# Mutational analysis of a minibinder against an archaeal GRAM domain-containing protein

The target is a GRAM domain-containing protein from a Candidatus Bathyarchaeota archaeon, or possibly one domain of it: MSERKLPLGETLIFEDSAKFIGGSTFLEAPLKGALVLTNQRIFFEEHVGRRDRRILIRLEVPLSILDQVKISRGGFLSRPVVTLIYRSKENTLEQPSFIVKDYDSWKASFSRVSIGGLRIA

The starting design is a 64-residue minibinder: DEEYYAEFIRKIKEKILFPLYIAAYYIYIYLKNNGGDDDELEDILAKLEYLILRIEQELEEEAQ

In silico complex, binder last:
């Protein structure tokens, strides 16, 4: 597993395996990869290929424009889902949604970065 | 009026959400047990997962 390199001043908060399942005007589902939260942004990396592991940042949301995060625990047989709610530069309402593994860690991690009106549901 | 909303929510959960959960779960299990290389089934599963999420979010918003 390669250690992720972040720009100077950006600190990794949490990352998890993720499946993008829809809710974006600009990106079609499904995509598999990782959802990554830092002190500055949340982004989704698509992991392409099994042997040559290519990593493509497919979606990136600065925390400054993130209006709400909904975190679903899911039902008995369902997996947790993180939904990011924000308005894009093109003024579209975006709600990309990701199946993730660790509900408690995501909830705690978003609570750590809640500043200035980010709602966590 | 709350009695009406509670019955409506219960019907949606029983008649729509629960069957969708079951279908998505068995498609997921099938893909896991059979190598997961059926792109069409993966796409269908993702669509089901997203539909379930949308319905759950709508029900949550109406309960508020």
């Amino acid at each position: 597993m390669s250690e992720r390199k972040l720009p100077l001043g950006e600190t990794l908060i949490f990352e998890d395996s993720a499946k993008f399942i829809g809710g974006s005007t600009f990106l079609e589902a499904p995509l598999k990869g990782a959802l990554v939260l830092t002190n500055q942004r949340i982004f989704f990396e698509e992991h392409v290929g099994r042997r040559d592991r290519r990593i493509l940042i497919r979606l990136e949301v600065p925390l400054s424009i993130l209006d709400q995060v909904k975190i679903s625990r899911g039902g008995f047989l369902s997996r947790p889902v993180v939904t990011l709610i924000y308005r894009s530069k093109e003024n579209t309402l975006e709600q990309p949604s990701f199946i993730v593994k660790d509900y408690d860690s995501w909830k705690a991690s978003f609570s750590r970065v809640s500043i200035g009106g980010l709602r966590i549901a | 009026d709350e009695e009406y909303y509670a019955e409506f929510i219960r019907k949606i959960k029983e008649k729509i959400l629960f069957p969708l959960y079951i279908a998505a779960y068995y498609i997921y299990i099938y893909l896991k047990n059979n190598g997961g290389d059926d792109d069409e089934l993966e796409d269908i599963l993702a669509k089901l997962e997203y539909l379930i999420l949308r319905i759950e979010q709508e029900l949550e918003e109406e309960a508020q």

The site combines a surface of target strands with neighbouring loops. The strands present hydrophobic Ile21, Val81 and Ile99, polar Thr83 and Ser97, and basic Lys19 and Lys70. The loops contribute Pro30 and a stretch comprising Phe76, Leu77, Ser78 and Arg79. Binder helix 2 lies against the strands and Pro30, while helix 1 meets the Leu77 loop.

All structures and outcomes described here are predictions, unsupported by any measurement of affinity. Each mutant is made from, and compared with, the best design so far, called the template.

1. E49F makes the starting design far less likely to bind, by the model. Binder Glu49 forms salt bridges with target Lys19 and Arg79 while resting against Ile21 and Ile99. Phenylalanine cannot pair with either charge, which plausibly explains why the mutant has no reliable placement on the target.

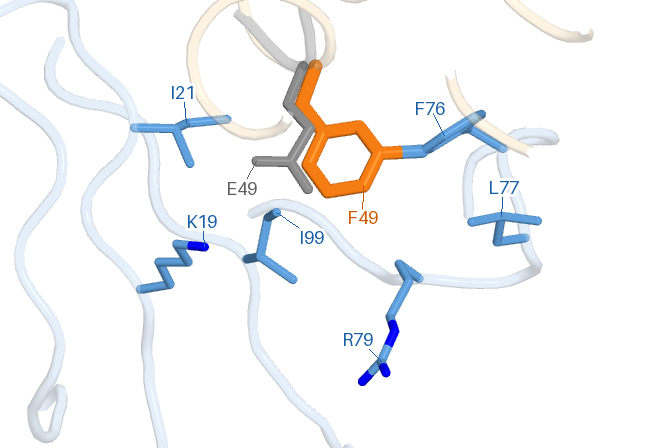
E49F is shown near target Lys19, Ile21, Arg79 and Ile99, with the old side chain in gray, the new in orange and target residues in blue. The close-ups each come from a single predicted structure, whose polar contacts are dashed; only those that persist from model to model count as bonds in the text.

2. With A46P, predicted binding becomes much less likely. Binder Ala46 sits against target Pro30, and the model finds no convincing complex after its replacement. Proline lacks the backbone amide hydrogen that a helix relies on, so it may distort helix 2 within the interface.

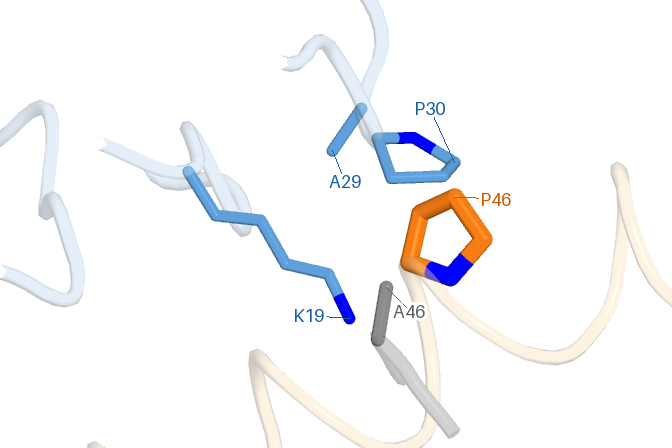
A46P, superimposed on the template's pose, is shown with target Lys19, Ala29 and Pro30.

3. E61W leaves the modelled likelihood of binding about the same, and is not retained. Binder Glu61 gives up its salt bridge to target Lys70, and the tryptophan only grazes Arg119. Elsewhere, binder Tyr21 gains contact with target Leu77 and Ser78, while binder Gln57 loses its hydrogen bond to Thr83. These changes may offset one another, or each may matter little.

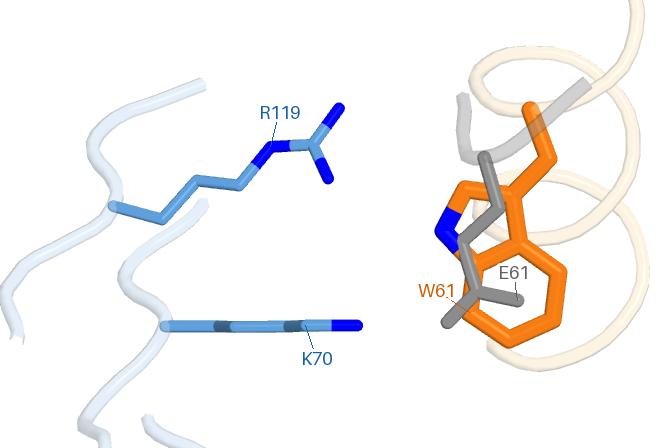
E61W is shown with target Lys70 and Arg119.

4. The Q57E mutant is far less likely to bind, according to the model. The amide of binder Gln57 hydrogen-bonds to target Thr83, whereas the mutant cannot be positioned with confidence. Because the two side chains are nearly the same size, the probable cost is a charge that is poorly accommodated beside this neutral residue.

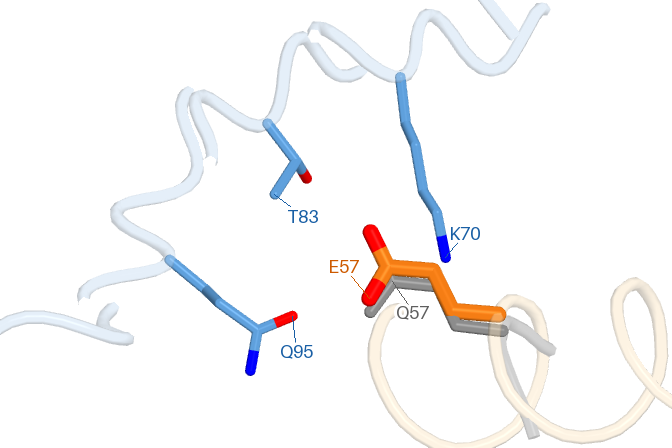
Q57E, overlaid on the template's pose, appears with target Lys70, Thr83 and Gln95.

5. Y50Q sharply lowers the computed likelihood of binding. The ring of binder Tyr50 covers target Ile21, Gly22, Gly23 and Ser97, and no dependable arrangement emerges with glutamine. Glycines leave the backbone exposed, presumably offering a surface better suited to a flat ring than to a flexible, polar side chain.

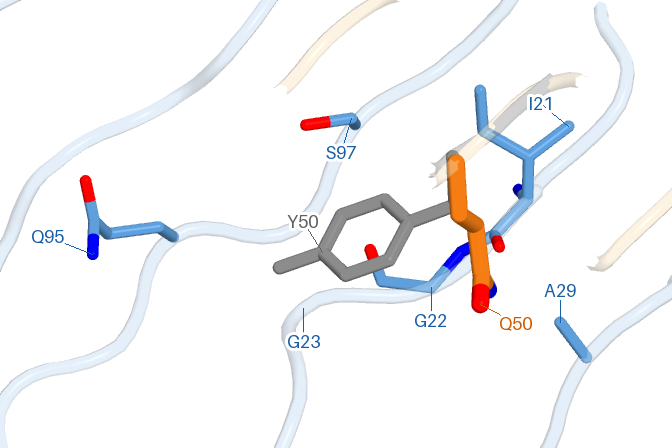
Y50Q, placed in the template's pose, is shown against target Ile21, Gly22, Gly23 and Ser97.

6. For E61M, the model finds binding about as likely as before, and the template stands. Methionine loses the salt bridge to target Lys70 and makes no stable contact of its own, although binder Tyr21 now meets target Gly75. With two replacements tolerated, this salt bridge appears dispensable.

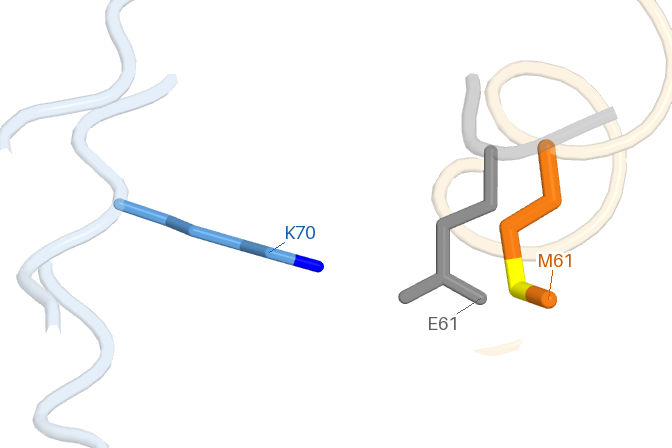
E61M is shown beside target Lys70.

7. Y28E is more likely to bind, by the model, and becomes the template. Binder Tyr28 in helix 1 merely leans on target Arg79, whereas glutamate forms a salt bridge with it. Charge complementarity is the likely benefit, though new packing of binder Phe18 on target Phe76, and of binder Tyr21 on target Ser78, may contribute.

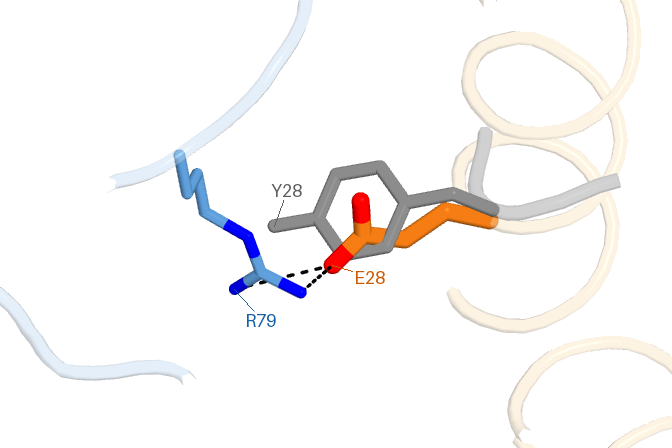
Y28E is shown beside target Arg79.

8. Y21K raises the predicted likelihood of binding and is carried forward with Y28E. The binder's tyrosine lies against target Ser78, while the lysine lies against Leu77. Its long, flexible hydrocarbon segment may fit this hydrophobic loop residue more readily than a rigid ring does.

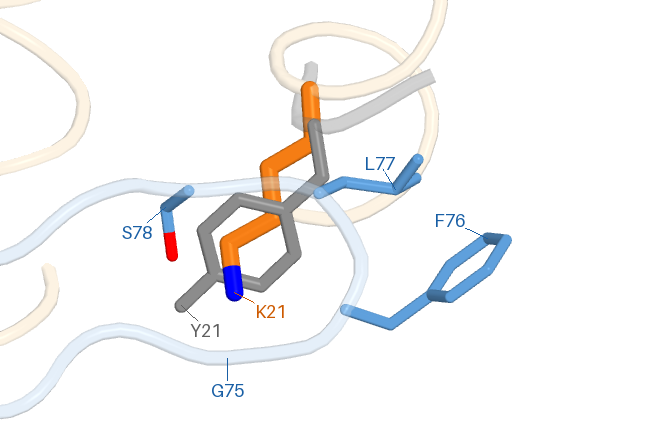
Y21K is shown with target Gly75, Phe76, Leu77 and Ser78.

9. Together, D43K and Y50F make binding more likely in the model, and both enter the template. Binder Asp43 only brushes target Ala29 and Pro30, but Lys43 settles against Pro30. Binder Phe50 keeps the tyrosine's contacts, suggesting that the hydroxyl is unnecessary. Binder Lys21 also gains a hydrogen bond to the backbone of target Phe76, while binder Glu42 loses its salt bridge to target Lys32. Neither mutation can be credited separately.

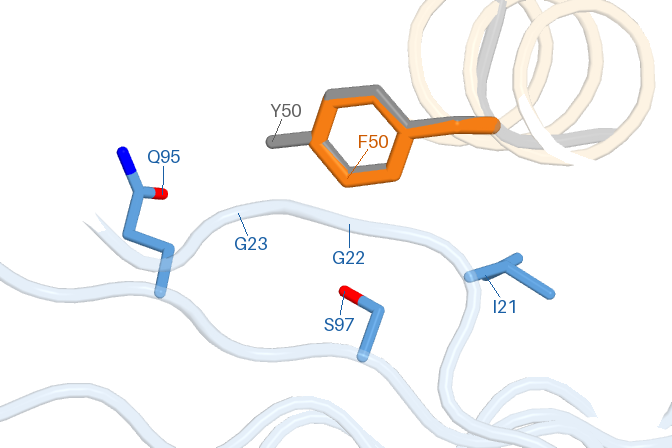
Y50F is shown against target Ile21, Gly22, Gly23 and Ser97.

10. Combining I22M with A46M gives a mutant predicted to be far less likely to bind. In the template, binder Ile22 scarcely reaches target Phe76 and Leu77, and Ala46 abuts target Pro30; the mutant has no well-defined binding mode. Methionine may crowd the space beside Pro30, but an effect of I22M cannot be excluded.

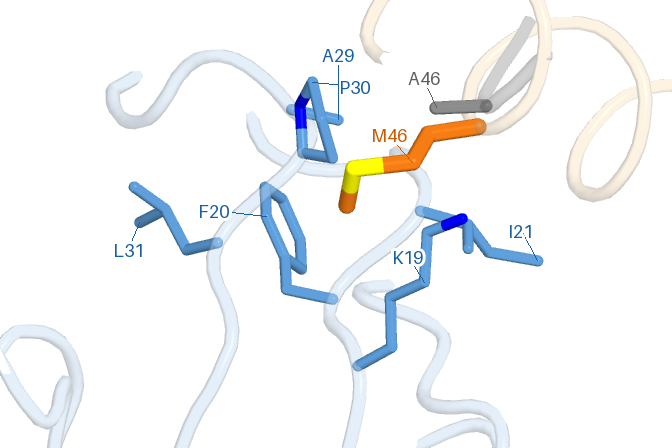
A46M, superimposed on the template's pose, is shown among target Lys19, Ile21, Ala29 and Pro30.

11. I52V has no appreciable effect on the computed likelihood of binding, so the template keeps Ile52. Both side chains make only glancing contact with target Ser78, and removing one carbon probably changes little at the interface.

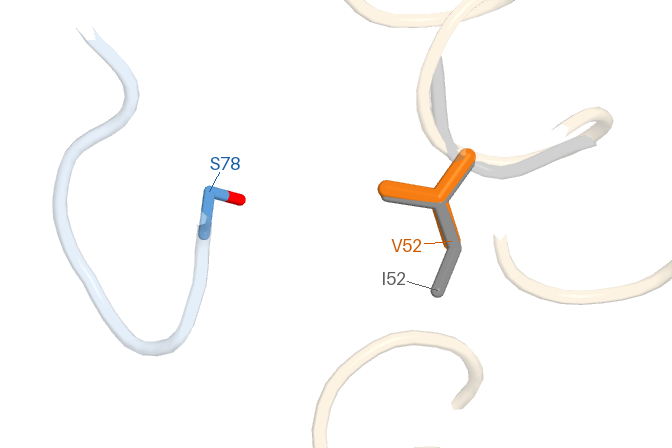
I52V is shown near target Ser78.

12. The model rates A46G less likely to bind. Without the alanine methyl group, packing against target Pro30 gives way to marginal contact with Lys19, Ile21 and Pro30. Binder Lys21 also loses its hydrogen bond to the target Phe76 backbone. Looser packing and the low helix propensity of glycine could both be responsible.

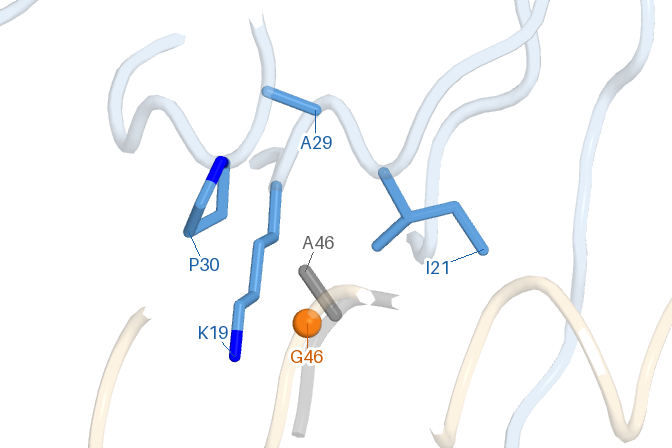
A46G is shown with target Lys19, Ile21, Ala29 and Pro30.

13. E49M reduces the modelled likelihood of binding. Methionine preserves the contacts with target Ile21 and Ile99 but forfeits the salt bridges to Lys19 and Arg79. Hydrophobic packing alone therefore seems an incomplete substitute for the charged glutamate.

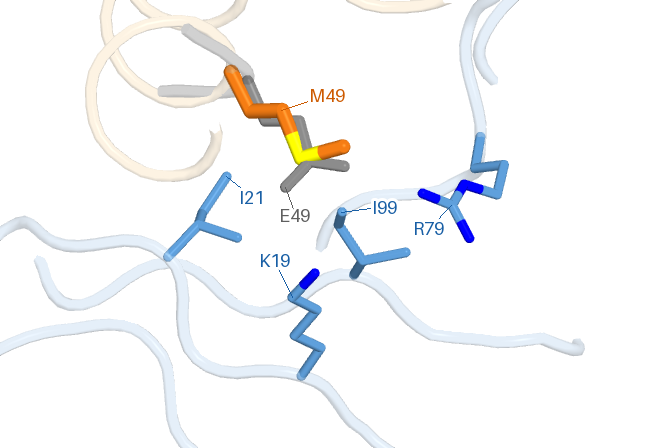
E49M is shown among target Lys19, Ile21, Arg79 and Ile99.

14. With L53A and Q57N together, the design is predicted to be about as likely to bind, and neither is adopted. Binder Ala53 still touches target Val81, as leucine does. Binder Asn57 rests against target Lys70 in place of the hydrogen bond to Thr83, and binder Lys43 loses contact with target Pro30. Unless the mutations compensate for each other, this suggests that Q57E suffers more from its charge than from a missing hydrogen bond.

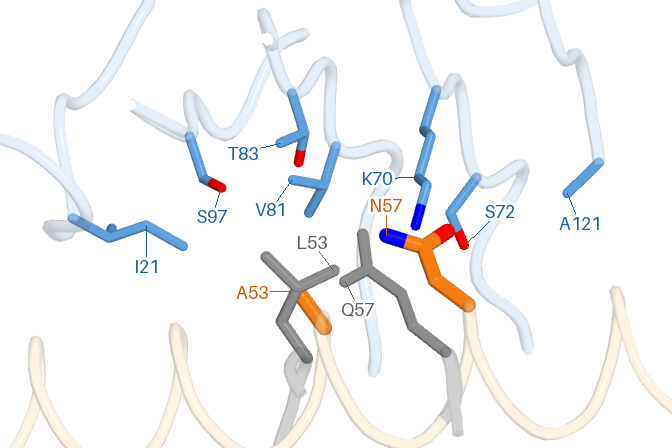
L53A and Q57N are shown with target Lys70, Val81 and Thr83.

15. Binding is less likely with E49Y, by the model. Tyrosine keeps the packing on target Ile21 and Ile99 and hydrogen-bonds to Arg79, but forms neither salt bridge. Hydrogen bonds from binder Lys21 to the target Phe76 backbone and between binder Glu56 and target Ser78 also disappear. Loss of charge is common to every replacement at position 49 and is the likeliest cause. The larger penalty for phenylalanine arises on an earlier template and is not directly comparable.

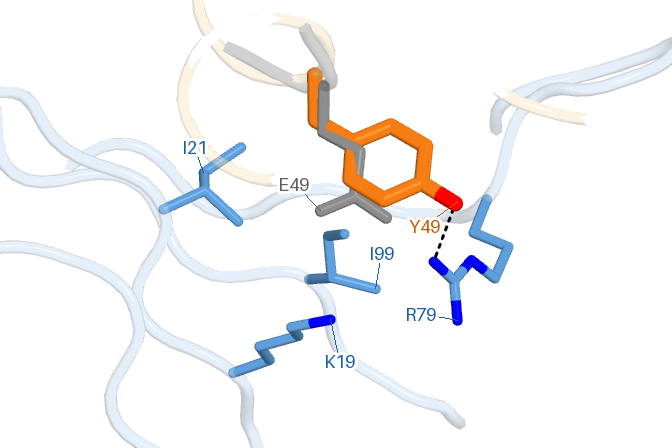
E49Y is shown among target Lys19, Ile21, Arg79 and Ile99.

16. A46E causes a steep fall in the predicted likelihood of binding. Alanine fits against target Pro30, whereas glutamate yields no trustworthy complex, despite the nearby positive charge of target Lys19. Alongside the other mutants at this position, the result suggests a tight space that suits a small, helix-forming residue.

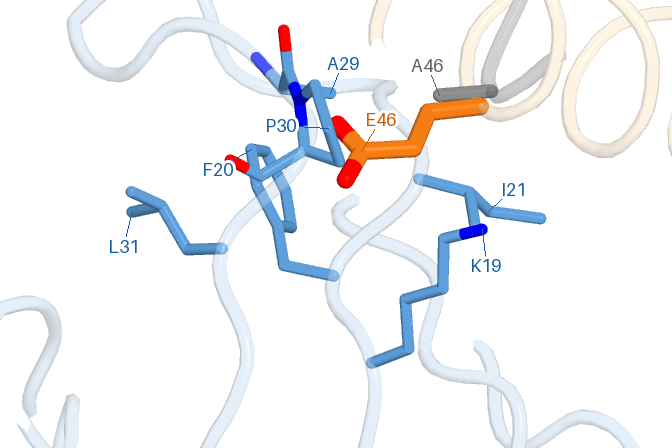
A46E, overlaid on the template's pose, appears among target Lys19, Ile21, Ala29 and Pro30.

The best design overall is mutant 9, which carries Y21K, Y28E, D43K and Y50F. By the model, it has a confidently placed interface and is far more likely to bind than the starting design.

Its sequence is: DEEYYAEFIRKIKEKILFPLKIAAYYIEIYLKNNGGDDDELEKILAKLEFLILRIEQELEEEAQ

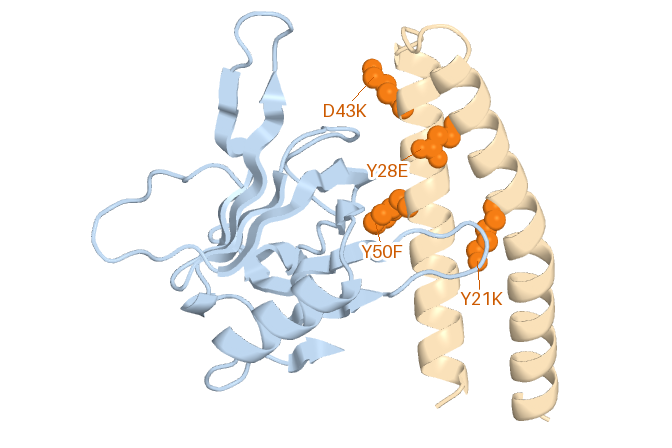
The final complex is shown with the target in pale blue, the binder in pale orange and side chains that differ from the start as orange spheres.

For this target, the predictions favor an interface centred on binder positions 46, 49 and 50 of helix 2. These call for a small alanine against target Pro30, a glutamate bridging Lys19 and Arg79, and an aromatic ring over Gly22 and Gly23. On helix 1, they favor Glu28 as a further partner for target Arg79 and Lys21 along the target's Phe76 to Ser78 segment. Binder Lys43 and Phe50 are supported as an improvement only as a pair.

Binder positions 52 and 61 tolerate the replacements tried, as do 53 and 57 when shortened together. The changes to avoid, by the model, are removing the charge at 49, exchanging the ring at 50 for glutamine, introducing glutamate at 57, and placing proline, glycine or a long side chain at 46.